A tyrosine on a helix, with a leucine for a neighbor and glutamates all around, was the landmark of this site. It belonged to the plasmid maintenance system killer protein of Micrococcaceae, and the binder set against it was a nanobody. Every structure and every effect on binding described here was predicted by computation, not measured.

The target had this sequence: MQVDYEDEDLELLAYESTHITTRWSPSVTKTFRRRIQQLEAVVNEQNLLGLKALHFEELNGGRKGFYSIRIQMQYKLIFRFDPDDYQRLIITGAEPANDQQRSDTHGTATR

The nanobody began as: EVQVVESGGGLVQPGGSLRLSCAASGFNAETSYIFMGWYRQAPGNQHERVAIITSRGRTVYPDSVKGRFTISRDNAKNTGYLQMNSLKSEDTAVYYCATYVRNIGGPAQQYWGQGTQVTVSS

Computed backbone of the complex, before any changes:
Amino acid sequence: MQVDYEDEDLELLAYESTHITTRWSPSVTKTFRRRIQQLEAVVNEQNLLGLKALHFEELNGGRKGFYSIRIQMQYKLIFRFDPDDYQRLIITGAEPANDQQRSDTHGTATR
Amino acid sequence: EVQVVESGGGLVQPGGSLRLSCAASGFNAETSYIFMGWYRQAPGNQHERVAIITSRGRTVYPDSVKGRFTISRDNAKNTGYLQMNSLKSEDTAVYYCATYVRNIGGPAQQYWGQGTQVTVSS
């Protein structure tokens, strides 16, 4: 699929190999780049569903029409599909996954 | 096919200025620009990113050139520029421009120029 970005920091992180982000560790960056390559390699949403390790899902509530995949256990990549081309997706951001089993490690306290 | 050509290198005294140009051509309706960067390699095998400009105009610089170097882009000409001020002998290197683009139906690709020599010497 074609992958485009609203988040310019993630676009640089995906394609410029020396780019460093403060969002997460270098290990997560490596996984993020692999996730982008996987998204670029799939043909359509149905093939994306077949990649069970990505945990591809639609978001709920006020974010209906947005989707996520997992980068690692702690992070999600957030995107939508282009309404004029369903083989194009737009990365809108990345965020921590739900803090379900961690005691105090939201990013907000230590940012 | 996208082609990239650098120009504007030369010999300059310490404290002097140079302006490098990066002309990109071969864009078509199926090619979208992502970002452009300037990189340098000195004779000590140091490879360093010196500037990035994104399609939305965001710029990124390392501390070694911040405040001295300025990247810009003329979208109408598909040309980027690196204004280098307050040049030091440590800035002596071959400077390369790289343009990152996406073609419809393919992955993002980078295209590099052949480099332009910048020499800062008394």

Numbering ran sequentially along each chain, with no antibody scheme. The landmark was the target's Y15, which shared its helix with E8, E11 and L12 and was followed by E16 in a loop. Just before the helix, target residues Q2 to Y5 formed a strand. The nanobody met this acidic surface with all three CDRs and with framework residues Y39 and R49. Each round mutated the current lead, which at first was this starting design.

The first mutation was R56L in CDR2, where arginine had hydrogen-bonded to the backbone of the target's Y5 and E6 and rested against E6 and E8. Predicted affinity was about the same, so the lead stayed. Leucine lay against target Y5 and E6, and the pose shifted: binder T54 lost its hydrogen bond to target E8, while binder S55 gained bonds to target E11. Those gains may have offset the losses.

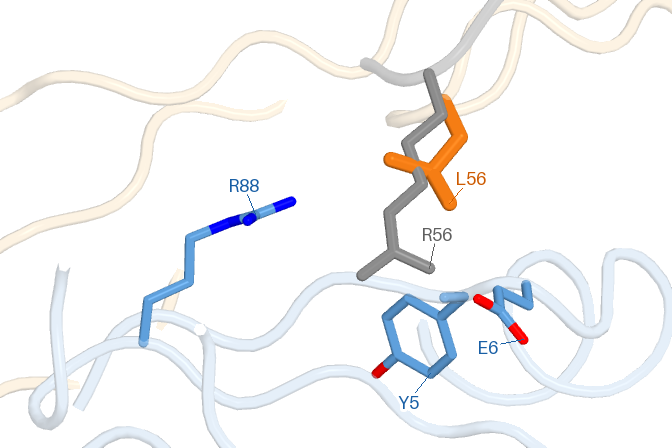
R56L is shown near target Y5, E6 and R88, with the old binder laid onto the new pose, the old side chain gray, the new one orange and target residues blue. These views use one predicted model apiece and draw its polar contacts as dashes; some don't hold up in repeat predictions, and the text doesn't count them.

R56Y then replaced the same backbone-bonding arginine with an aromatic ring. Predicted affinity came out much lower. The variant could not be placed reliably on the target, so one could only infer that a rigid ring fitted poorly where an aliphatic chain had been tolerated.

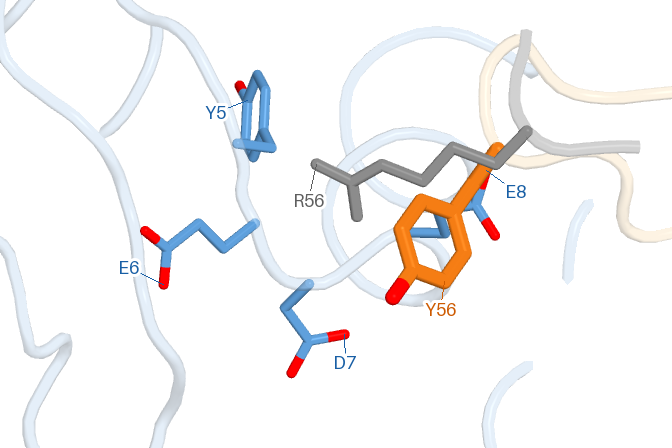
R56Y is laid onto the earlier pose beside target Y5, E6, D7 and E8.

Round three brought R102Q in CDR3. This arginine had touched the target's Q2 and Y15, hydrogen-bonded to Y15 and the V3 backbone, and formed a salt bridge with D4. With glutamine, predicted affinity was lower, and no trustworthy pose emerged. Shorter and uncharged, glutamine probably could not reproduce that grip on the strand.

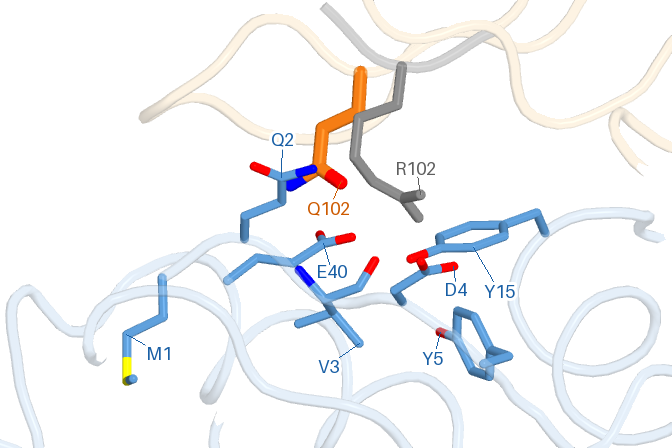
R102Q appears with target M1 through Y5, Y15 and E40.

I34N/Y100L changed two binder residues around the landmark: I34 in CDR1 had touched target E11 and Y15, and Y100 in CDR3 had leaned on Y15. The pair gave much lower predicted affinity and no dependable structure. A loss of nonpolar cover around the target's tyrosine was a plausible cause, though neither mutation could be singled out.

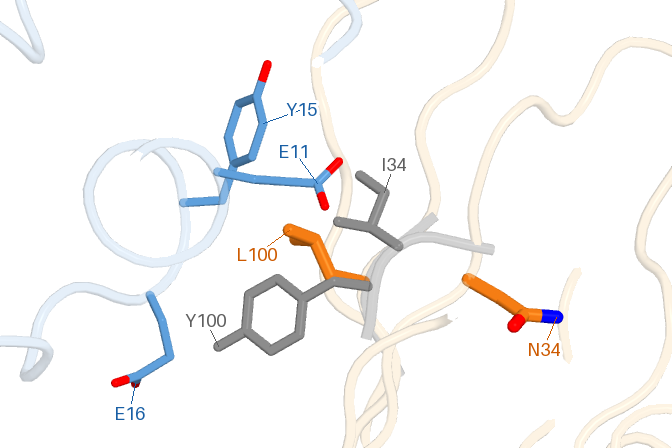
I34N/Y100L is overlaid on the earlier pose with target E11, Y15 and E16.

Next came I34K/F35V, both in CDR1, replacing the isoleucine beside target E11 and Y15 and a phenylalanine that had spanned L12, Y15 and E16. Predicted affinity was lower, and the binding arrangement was uncertain. Lysine might have suited an acidic surface, but any attraction apparently failed to make up for changing two hydrophobic side chains.

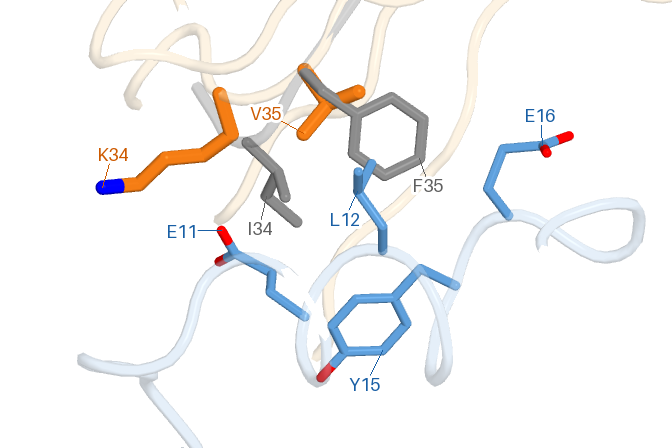
I34K/F35V is set on the earlier pose beside target E11, L12, Y15 and E16.

In M36V/R56K, the CDR1 methionine had made no lasting contact with the target, while the arginine had held the backbone of target Y5 and E6. Predicted affinity hardly moved, and neither mutation was kept. Valine likewise made no steady contact. Lysine preserved the hydrogen bond to target Y5 and the contact with E8, suggesting that another flexible cation could do much of the arginine's job.

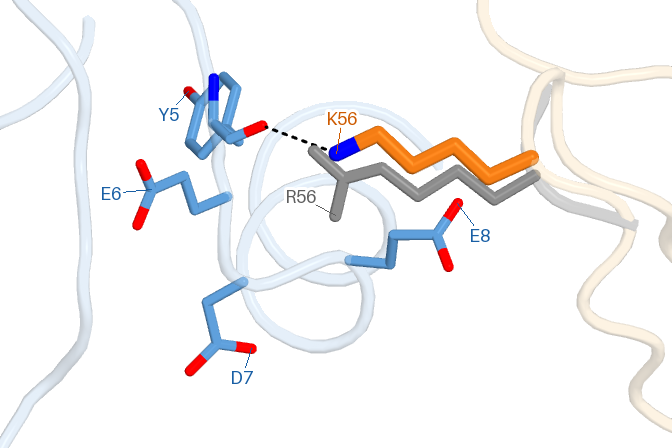
R56K is drawn with target Y5, E6, D7 and E8.

Round seven, F35H/R102L, altered both the ring lying over target L12, Y15 and E16 and the arginine paired with target D4. The result was a far lower predicted affinity, with no credible pose. Histidine made a hydrophobic contact more polar, and leucine could form no salt bridge, so either or both might have contributed.

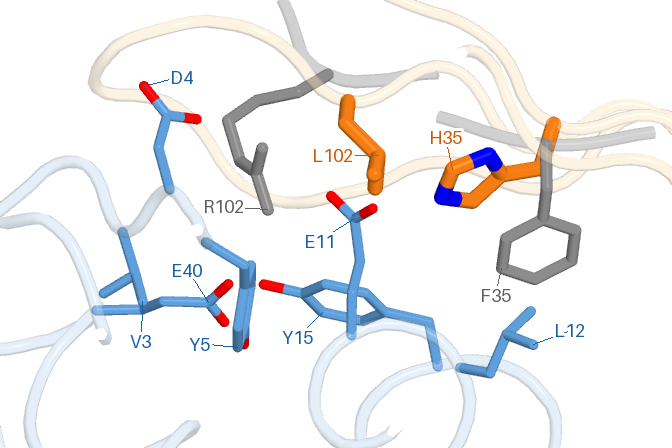
F35H/R102L is superposed on the earlier pose among target V3, D4, Y5, E11, L12 and Y15.

R102Q/A108V again replaced the arginine on the target's strand, this time also enlarging a CDR3 alanine that had touched target Y15. Predicted affinity was much lower than the lead's, and the complex could not be modelled with confidence. The drop exceeded that for R102Q alone, hinting that valine added a cost in this background.

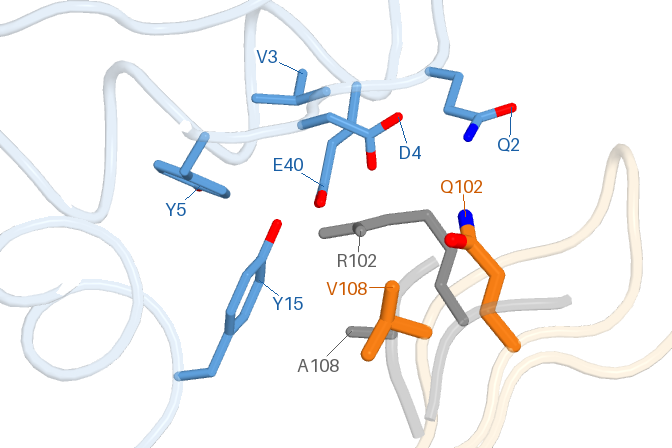
R102Q/A108V is laid onto the earlier pose with target Q2 through Y5, Y15 and E40.

I52Y/A108M enlarged two binder side chains, the CDR2 isoleucine against target L12 and E16 and the alanine against target Y15. This variant had lower predicted affinity. Crowding along the helix was one possible reason, but without a reliable pose or separate tests it remained a guess.

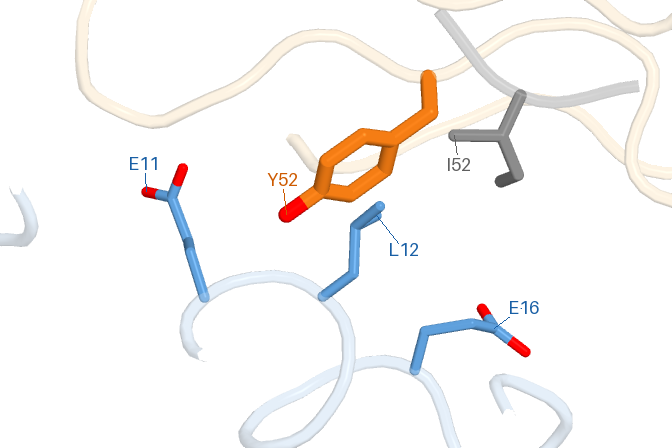
I52Y is shown beside target E11, L12 and E16.

With R56W, tryptophan took the place of the arginine that reached the backbone of target Y5 and E6. Predicted affinity ended up lower, and the pose was unresolved. Both aromatics had now fared worse here than leucine or lysine. Shape probably mattered more than sheer size, since the larger tryptophan cost less than tyrosine.

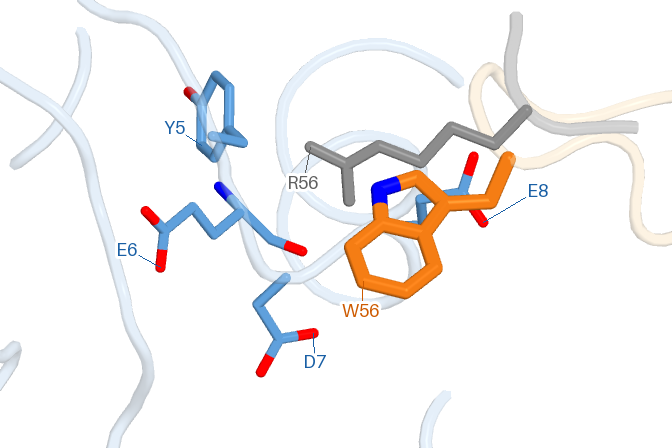
R56W is overlaid on the earlier pose near target Y5, E6, D7 and E8.

F35W offered a bigger ring where phenylalanine had nestled against target L12, Y15 and E16. It lowered predicted affinity and left the binder's placement in doubt. Being aromatic was apparently not enough, and the indole may have been too broad for that space.

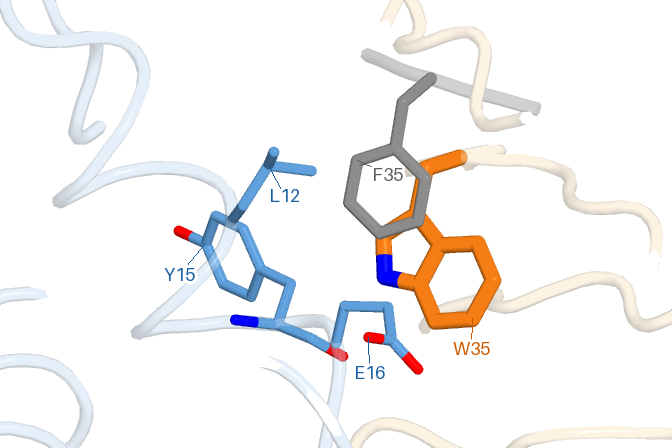
F35W appears with target L12, Y15 and E16.

Round twelve was R58G/A108V, which removed a CDR2 arginine salt-bridged to target D9 and enlarged the alanine on target Y15. Predicted affinity was higher, and this variant became the current lead. Glycine only grazed target E8, valine kept the contact with Y15, and binder I34 lost its own contact with that ring. Valine may have fitted the tyrosine more snugly, or glycine may have let CDR2 relax, but the credit could not be divided. The bridge to target D9, at least, was dispensable in this combination.

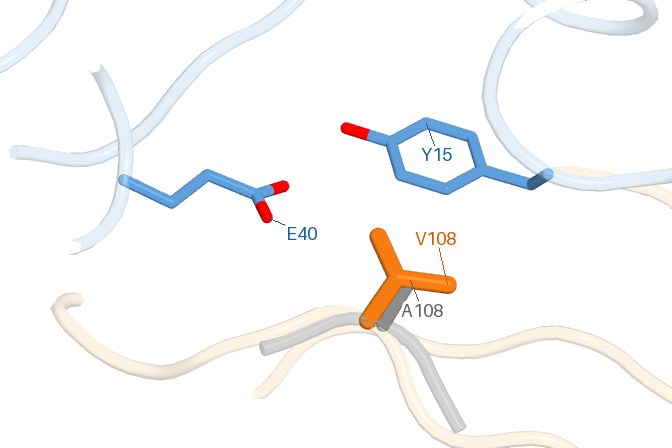
A108V is drawn beside target Y15 and E40.

On that new lead came R102L/G105L in CDR3. The arginine now formed salt bridges with target D4 and E40, hydrogen-bonded to Y15 and the V3 backbone, and touched Q2, whereas the glycine had no regular partner. Predicted affinity fell far lower, and no convincing pose was found. Losing the arginine's polar network seemed the likely cause, though this round alone could not clear the other mutation.

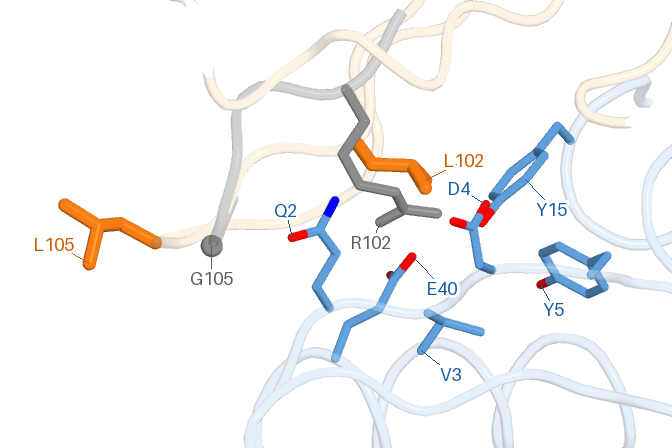
R102L/G105L is shown with target Q2 through Y5, Y15 and E40.

R102L was then made alone, replacing the arginine that linked the target's strand to Y15 and E40. Here too, predicted affinity was much lower and the pose uncertain, so G105L was not needed for a large loss. Glutamine and leucine had each now fallen short at this position, suggesting that it needed some combination of arginine's reach, charge and hydrogen bonding.

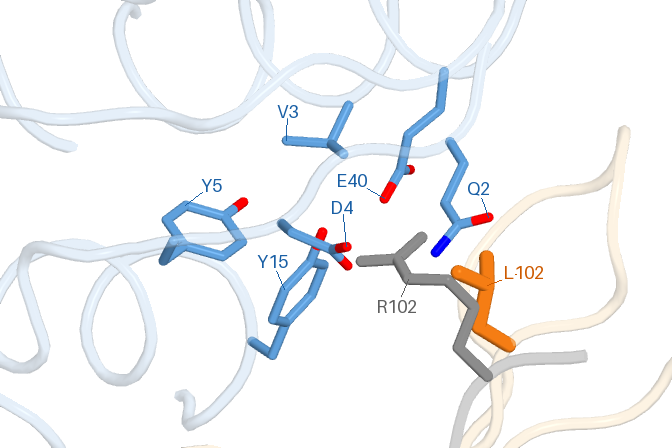
R102L appears among target Q2, V3, D4, Y5, Y15 and E40.

T54L exchanged a CDR2 threonine, which had touched and hydrogen-bonded to target E8, for a larger nonpolar side chain. The mutation gave higher predicted affinity and joined R58G/A108V in the current lead. Leucine stretched across target E8, E11 and L12, binder S55 gained backbone and side-chain hydrogen bonds to E11, and binder R49 settled against E16. In exchange, binder F35 lost contact with target L12 and E16, and binder R102 lost its hydrogen bond to Y15. Glutamates have nonpolar stems beneath their charged tips, and covering those along with the target's leucine probably outweighed the lost contacts.

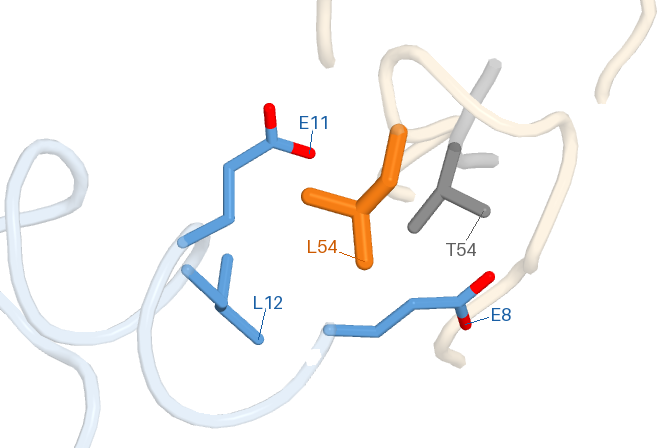
T54L is drawn with target E8, E11 and L12.

G58Q/Q110Y changed two residues at the rim, a CDR2 glycine that had brushed target E8 and a CDR3 glutamine that had brushed Y15. Predicted affinity was far lower. The new glutamine rested on target E8, and the tyrosine found no steady partner. These contacts did not explain so large a loss, though a change in loop shape was conceivable.

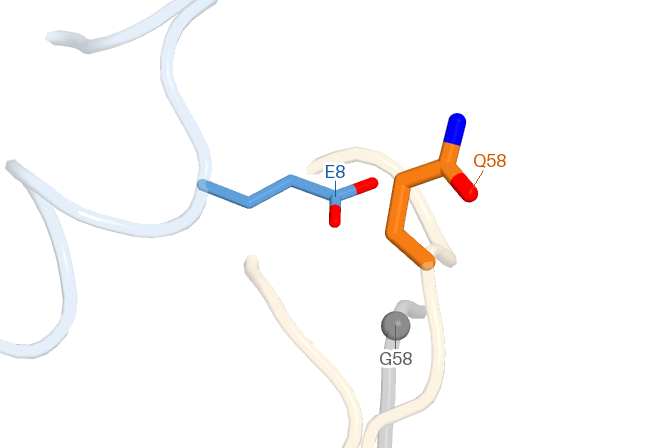
G58Q is shown next to target E8.

G106T added a side chain to a CDR3 glycine that had only skimmed target E40. It left predicted affinity essentially unchanged and was not carried forward. Threonine made just glancing contact with target E40 and A41, probably too little to matter.

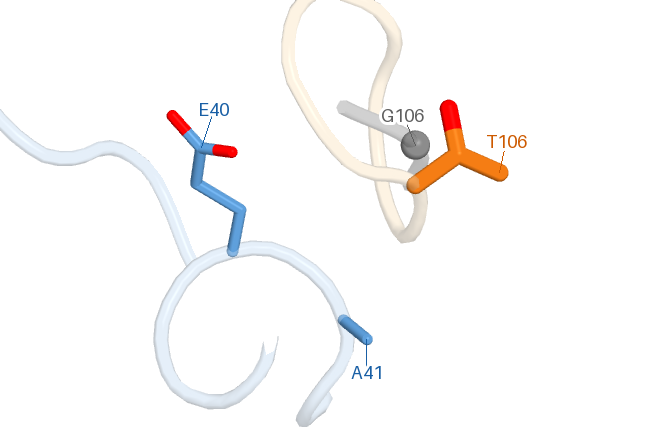
G106T appears beside target E40 and A41.

V60E put a negative charge in CDR2, where valine had lightly touched target L12. Much lower predicted affinity followed. The glutamate scarcely reached target L12 and H19, while target E11 lost both its contact with binder L54 and a backbone hydrogen bond with binder S55. Repulsion from the acidic surface may have nudged CDR2 away from the helix.

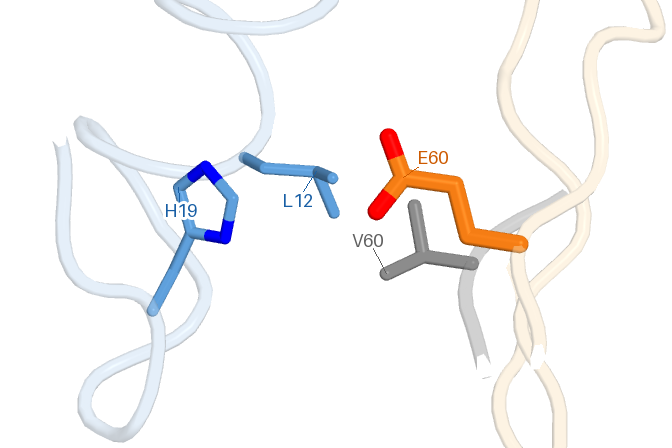
V60E is drawn with target L12 and H19.

Y100F removed the hydroxyl from the CDR3 tyrosine lying against target Y15 and E16. Predicted affinity held about level, and the lead kept its tyrosine. Phenylalanine touched the same residues, which suggested that the ring did the work.

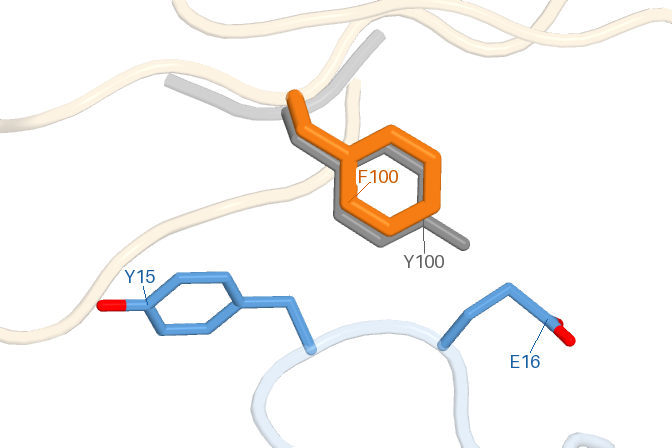
Y100F is shown beside target Y15 and E16.

The best design overall was therefore T54L/R58G/A108V. Its predicted affinity was much higher than that of the starting nanobody, although its interface was modelled with only moderate confidence.

Its sequence was: EVQVVESGGGLVQPGGSLRLSCAASGFNAETSYIFMGWYRQAPGNQHERVAIILSRGGTVYPDSVKGRFTISRDNAKNTGYLQMNSLKSEDTAVYYCATYVRNIGGPVQQYWGQGTQVTVSS

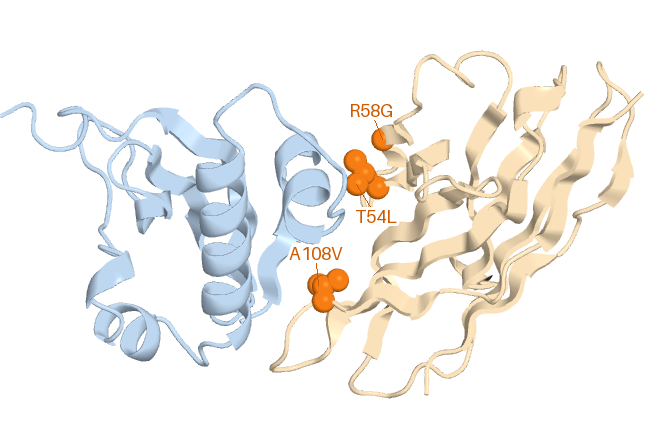
The whole final complex is shown with the target pale blue, the binder pale orange and the T54L/R58G/A108V changes as orange spheres.

So what did this target want from a binder? At the target's strand, the predictions favored an arginine at binder position 102, paired with D4 and hydrogen-bonded to the V3 backbone. Along the helix they favored well-fitted nonpolar cover: binder L54 across target E8, E11 and L12, binder I52 on L12, and binder F35, Y100 and V108 around Y15. Phenylalanine served about as well at position 100, while V108 was shown to help only in company with G58. Polar contacts framed this patch, with binder S55 on target E11 and binder Y39 and R49 on target E16, though none of these was mutated. Binder position 56 accepted arginine, lysine or leucine.

The predictions argued against replacing the binder's R102 with a neutral residue, putting an aromatic ring at 56, enlarging F35 to tryptophan, or bringing a negative charge to position 60. They also disfavored the paired mutations that disturbed I34 along with F35 or Y100, as well as I52Y/A108M and G58Q/Q110Y. Acidic as the site was, the favored design did not simply carry the most positive charge: it kept arginines opposite target D4 and E16 and met the helix between them largely with hydrophobic side chains.